Engineer: The target is an acyl carrier protein from Streptomyces, and the binder is a nanobody, numbered sequentially along its chain.

Target sequence: MQDLDDFVFLVSSEIGIPVTRDNVGASFDELPRWDSMLMLALLVMLERETQRRIAVPDALESTSLLDLYELAVAP

Starting design: QVQLVESGGGLVRPGGSLRLSCAASGSTSSIFSMGWYRQAPGKQRELVARILPDDEIYYADSVKGRFTISRDNAKNAVYLQMNSLKPEDTAVYYCNALSRYDGAEHYWGQGTQVTVSS

How does the design sit?

Analyst: Every structure and binding outcome here is a computed prediction, with no assay behind it. The binder's CDR2 loop lies across the target helix bearing Leu66, Tyr69, Glu70 and Val73, touching it through Leu52, Pro53 and Asp54. Target Glu70 forms a salt bridge with binder Arg50 and a hydrogen bond with Ser33 of CDR1. Binder Tyr58 meets the target loop from Asp22 to Gly25, Phe32 rests against the target's last two residues, and CDR3 makes contact through Leu98 and Ala104.

Engineer: What happens with proline 53 to asparagine and tyrosine 58 to serine, both in CDR2?

Analyst: Predicted binding is much weaker, and the variant has no reliable placement. Pro53 normally nestles against target Glu70, Val73 and Ala74. Tyr58 covers target Val24, Gly25 and Leu66 and hydrogen-bonds to the backbone of Asp22 and Gly25. Small polar replacements probably cannot supply those surfaces, though neither substitution can be blamed individually.

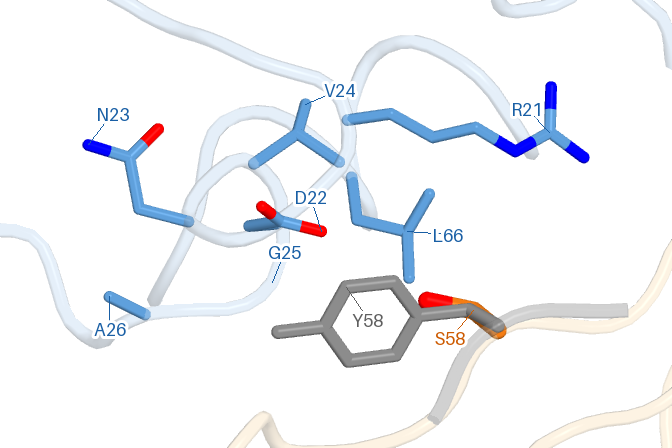
Tyrosine 58 to serine, overlaid on the earlier pose near target Asp22, Gly25 and Leu66, with the old side chain gray, the new one orange and target residues blue. The close-ups each come from a single predicted structure, whose polar contacts are dashed; the description keeps to bonds found in a majority of the models.

Engineer: And phenylalanine 32 to arginine in CDR1?

Analyst: That is predicted to impair binding severely. The phenylalanine ring lies against target Ala74 and Pro75, whereas with arginine no dependable pose emerges. A flexible, charged side chain may be a poor cover for that nonpolar patch.

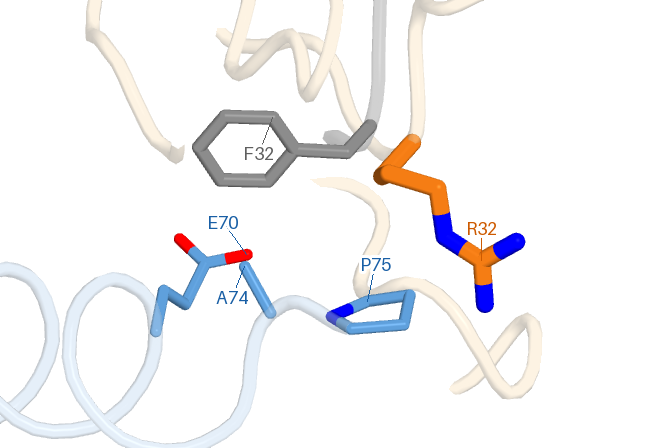
Phenylalanine 32 to arginine, with target Glu70, Ala74 and Pro75.

Engineer: What about leucine 98 to arginine in CDR3?

Analyst: This substitution is predicted to improve binding. Leucine only leans on target Glu70. Arginine forms salt bridges with both Asp67 and Glu70, hydrogen-bonds to the Asp67 backbone and lies along Leu71. Its positive charge seems well matched to this acidic stretch of helix, outweighing the loss of binder Ala104's backbone hydrogen bond to target Asp58. The variant becomes the best design so far.

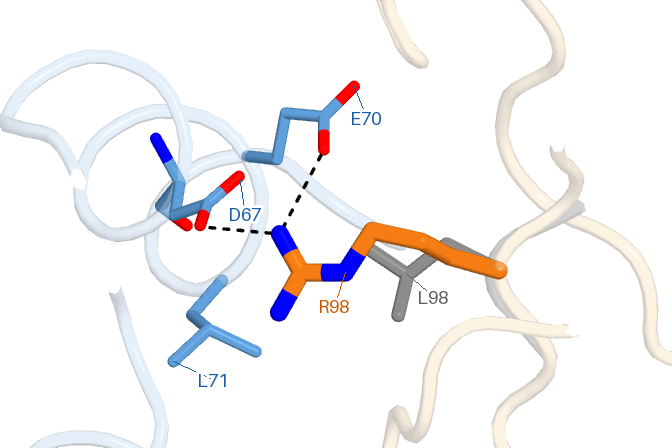
Leucine 98 to arginine, with target Asp67, Glu70 and Leu71.

Engineer: On that design, how do arginine 50 to glutamine and leucine 52 to phenylalanine fare together?

Analyst: They make predicted binding far weaker. Originally, binder Arg50 pairs with target Glu70, while Leu52 fits among Leu66, Tyr69 and Glu70. The variant docks differently, with its phenylalanine against target Pro18 and Arg33 and its glutamine just grazing Gly16 to Pro18. Lost charge, added bulk or both could be responsible.

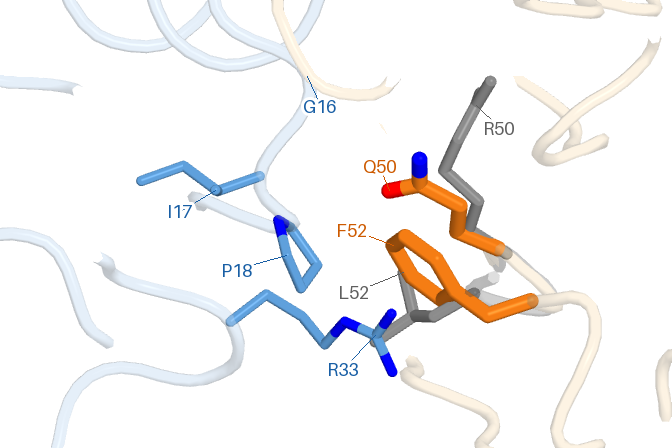
Arginine 50 to glutamine and leucine 52 to phenylalanine, with the old binder overlaid on the variant's pose near target Gly16, Ile17, Pro18 and Arg33.

Engineer: What does arginine 100 to lysine do in CDR3?

Analyst: Predicted binding is essentially unchanged. The arginine hydrogen-bonds to the backbone of target Pro75 but also sits near the positively charged target Arg52. Lysine makes no lasting contact, so the lost bond and the relieved repulsion may cancel, or both may be minor.

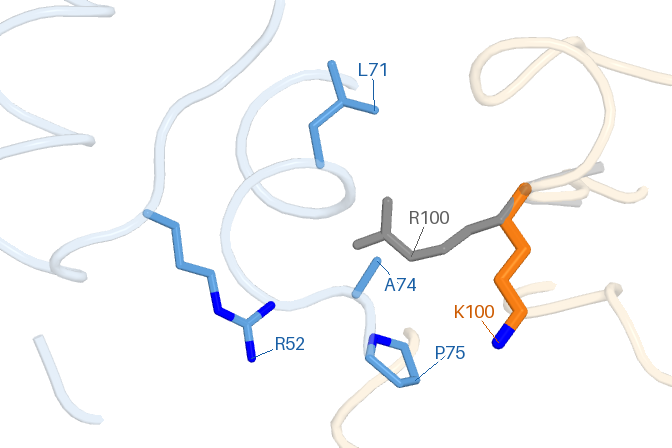
Arginine 100 to lysine, with target Arg52, Leu71, Ala74 and Pro75.

Engineer: How about glutamate 56 to aspartate in CDR2, with alanine 104 to valine in CDR3?

Analyst: Predicted binding is stronger with this pair. Glu56 forms a salt bridge with target Arg21 and contacts Leu4, but comes close to the negative Asp3. The shorter aspartate keeps the bridge and withdraws from both Leu4 and Asp3. Valine rests against target Asp58 and Leu71, where alanine only brushes Leu71. Less repulsion and fuller packing are both plausible causes, and their shares cannot be separated. Both substitutions join Arg98 in the best design so far.

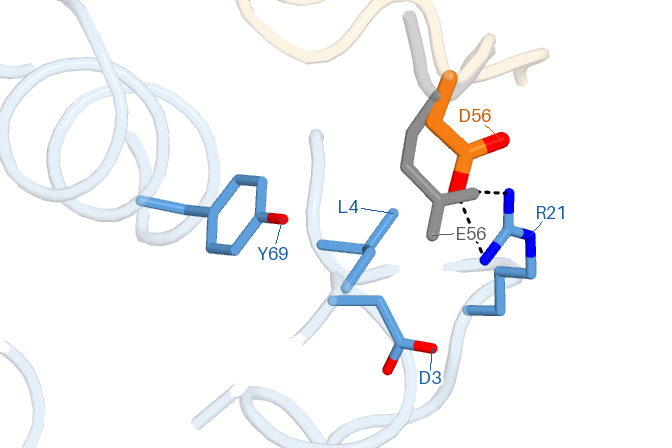
Glutamate 56 to aspartate, with target Asp3, Leu4, Arg21 and Tyr69.

Engineer: And aspartate 54 to histidine in CDR2?

Analyst: It is predicted to impair binding. Aspartate hydrogen-bonds to target Tyr69 and touches both Tyr69 and Val73. Histidine stays against Val73 and bonds to its backbone, but leaves Tyr69 altogether. That looks like a poor exchange, perhaps because a compact carboxylate suits the tyrosine hydroxyl better. Asp54 stays.

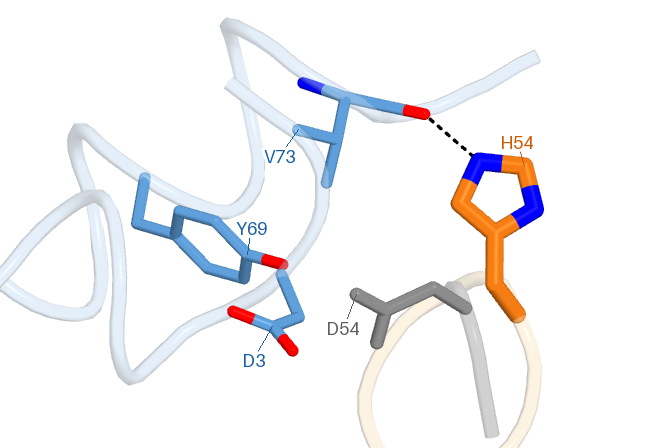
Aspartate 54 to histidine, with target Asp3, Tyr69 and Val73.

Engineer: What comes of arginine 100 to serine?

Analyst: Predicted binding holds about level. Serine hardly reaches target Pro75, so the hydrogen bond to its backbone goes. Other contacts shuffle: binder Phe32 regains Pro75, while Asp54 loses its bond to target Tyr69. Position 100 apparently needs neither length nor charge, and that Tyr69 bond alone may not explain the histidine result.

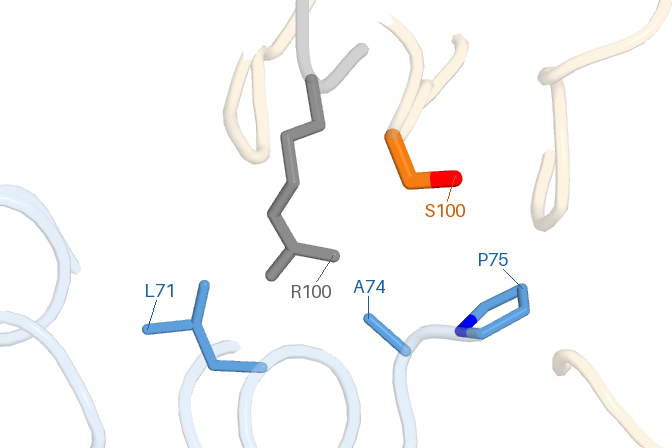
Arginine 100 to serine, with target Leu71, Ala74 and Pro75.

Engineer: What about serine 33 to asparagine in CDR1?

Analyst: Binding is predicted to be much weaker. Both residues hydrogen-bond to target Glu70, and the only contact lost is between binder Leu47 and target Gly25, so the contacts do not explain the drop. The larger amide might crowd this spot, but that is a guess.

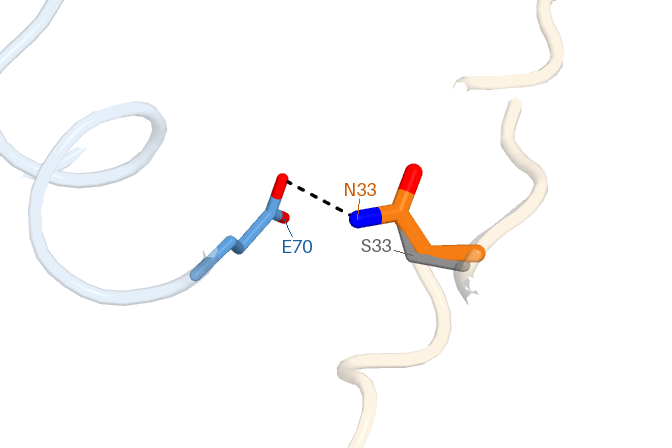
Serine 33 to asparagine, with target Glu70.

Engineer: And isoleucine 57 to threonine with tyrosine 58 to aspartate, in CDR2?

Analyst: The pair is predicted to impair binding greatly, leaving the binder's position uncertain. In the best design so far, Ile57 bonds to target Arg21 through its own backbone, which threonine could in principle also do. Aspartate, however, removes the ring covering target Val24, Gly25 and Leu66 and puts negative charge near Asp22. That makes position 58 a suspect, although the variant does not isolate it.

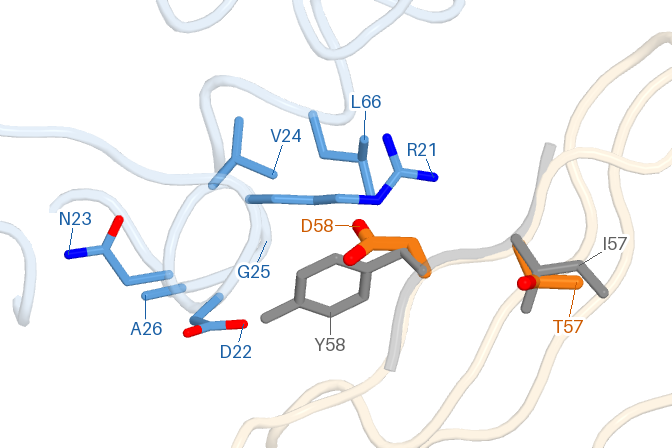
Isoleucine 57 to threonine and tyrosine 58 to aspartate, overlaid on the earlier pose near target Arg21, Asp22, Val24, Gly25 and Leu66.

Engineer: How does arginine 100 to lysine do alongside glutamate 105 to tyrosine?

Analyst: There is no appreciable change in predicted binding. Lysine again gives up the hydrogen bond to target Pro75. Neither glutamate nor tyrosine at 105 engages the target consistently, so the new ring seems to have nothing to work with.

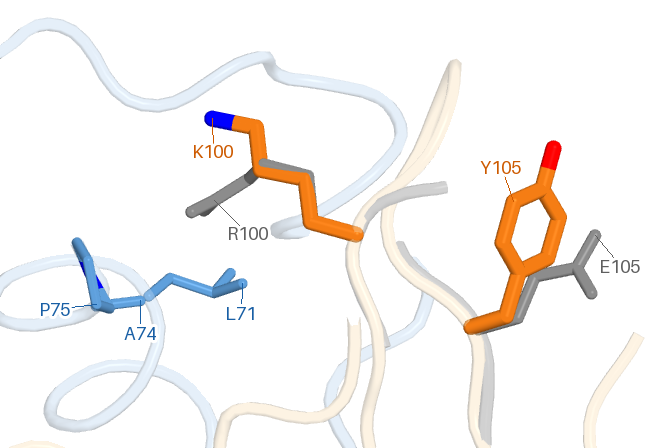
Arginine 100 to lysine and glutamate 105 to tyrosine, with target Leu71, Ala74 and Pro75.

Engineer: What about histidine 106 to tyrosine, also in CDR3?

Analyst: Predicted binding stays much the same. Histidine only skims target Asp67, while tyrosine hydrogen-bonds to it. Binder Arg100 adds bonds to the target backbone too, but nears target Arg52, and binder Tyr58 loses its bond to Gly25. The gains and losses may offset each other, and His106 is retained.

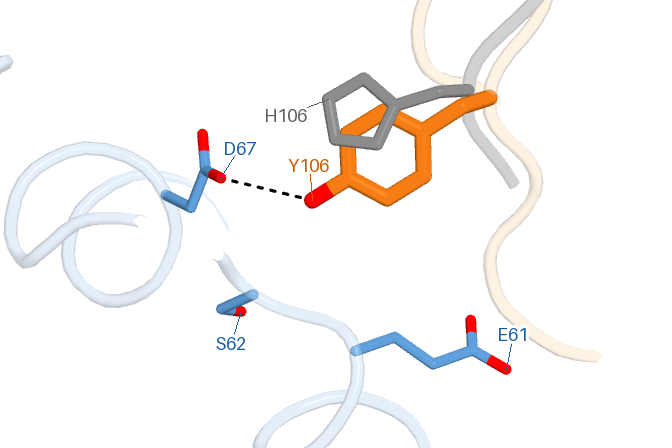
Histidine 106 to tyrosine, with target Glu61, Ser62 and Asp67.

Engineer: And isoleucine 57 to valine?

Analyst: It makes little difference to predicted binding. Both residues hydrogen-bond to target Arg21 through the binder's backbone, so trimming one carbon from the side chain presumably leaves the useful part intact.

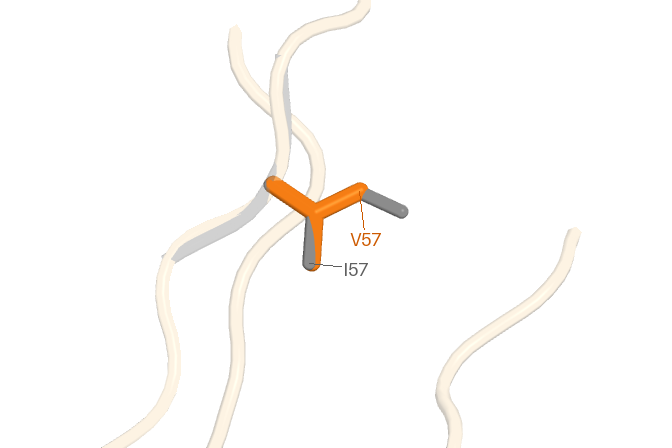
Isoleucine 57 to valine, with no target residue near enough to be drawn.

Engineer: What happens with arginine 100 to lysine plus tyrosine 101 to leucine?

Analyst: Predicted binding is about as strong as before. Lysine trades the bond to target Pro75 for a glancing touch on Asp58, and position 101 has no persistent contact as either tyrosine or leucine. This part of CDR3 appears to contribute little.

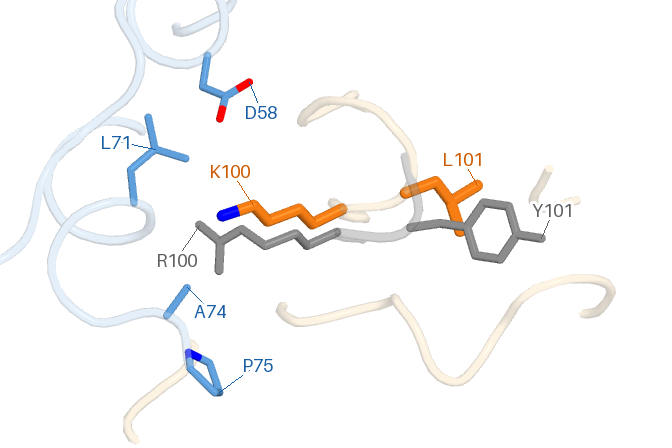
Arginine 100 to lysine and tyrosine 101 to leucine, with target Asp58, Leu71, Ala74 and Pro75.

Engineer: How about arginine 50 to glycine?

Analyst: Predicted binding becomes far weaker. Glycine has no side chain to form the salt bridge with target Glu70, and the variant finds no trustworthy pose. As a lone substitution, it shows that Arg50 matters even with Arg98 paired to the same glutamate. The likely reason is its charge, which the earlier glutamine also lacks, though glycine may loosen the backbone as well.

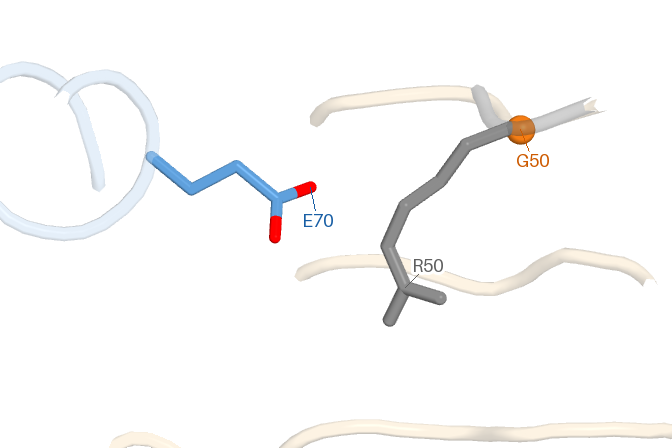
Arginine 50 to glycine, overlaid on the earlier pose beside target Glu70.

Engineer: And proline 53 to glycine?

Analyst: That is predicted to impair binding sharply. Proline sits against target Glu70, Val73 and Ala74, while glycine keeps no stable contact. Its neighbors shift too: binder Leu52 leaves target Leu66 and Tyr69, and Asp54 loses its bond to Tyr69. Proline probably supplies both a nonpolar surface and the rigidity that shapes CDR2, which would also fit the earlier variant containing asparagine here.

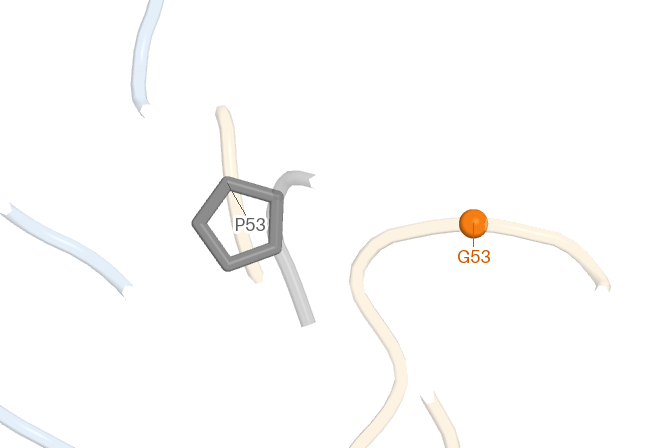
Proline 53 to glycine, with the old binder overlaid on the variant's pose and no target residue close enough to show.

Engineer: Which design comes out best overall?

Analyst: The one carrying leucine 98 to arginine, glutamate 56 to aspartate and alanine 104 to valine. Its predicted binding is far stronger than the starting design's, and its interface is modelled with confidence.

Final design: QVQLVESGGGLVRPGGSLRLSCAASGSTSSIFSMGWYRQAPGKQRELVARILPDDDIYYADSVKGRFTISRDNAKNAVYLQMNSLKPEDTAVYYCNARSRYDGVEHYWGQGTQVTVSS

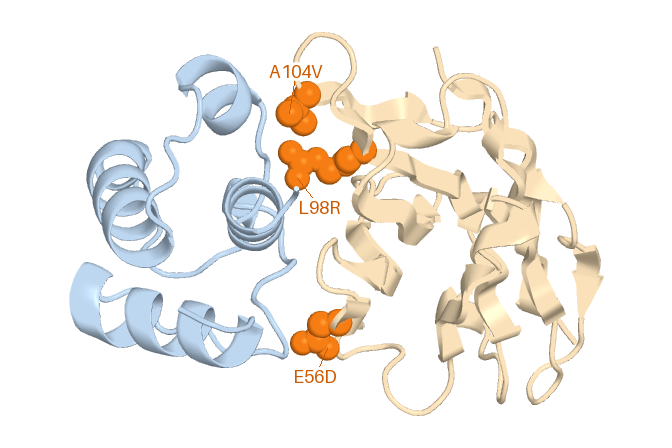
The final complex, with the target pale blue, the binder pale orange and the side chains that differ from the start as orange spheres.

Engineer: So what does this target want from a binder?

Analyst: The predictions favor positive charge facing its acidic helix: binder Arg50 on target Glu70, and Arg98 spanning Asp67 and Glu70, with a small serine at 33 hydrogen-bonding to Glu70. Around that center, they favor binder Phe32 against target Ala74, a rigid Pro53 on Val73 and Ala74, and Asp54 beside Tyr69. Leu52 and Tyr58 look worth keeping over target Leu66, though each changes only in a pair. Likewise, the evidence for a short acid at 56 facing target Arg21 and valine at 104 against Leu71 is joint.

Binder positions 100, 101, 105 and 106 accept the substitutions tried without predicted gain, as does 57 with valine. The predictions argue against arginine at 32, asparagine at 33, histidine at 54, and stripping away the side chain at 50 or the proline ring at 53.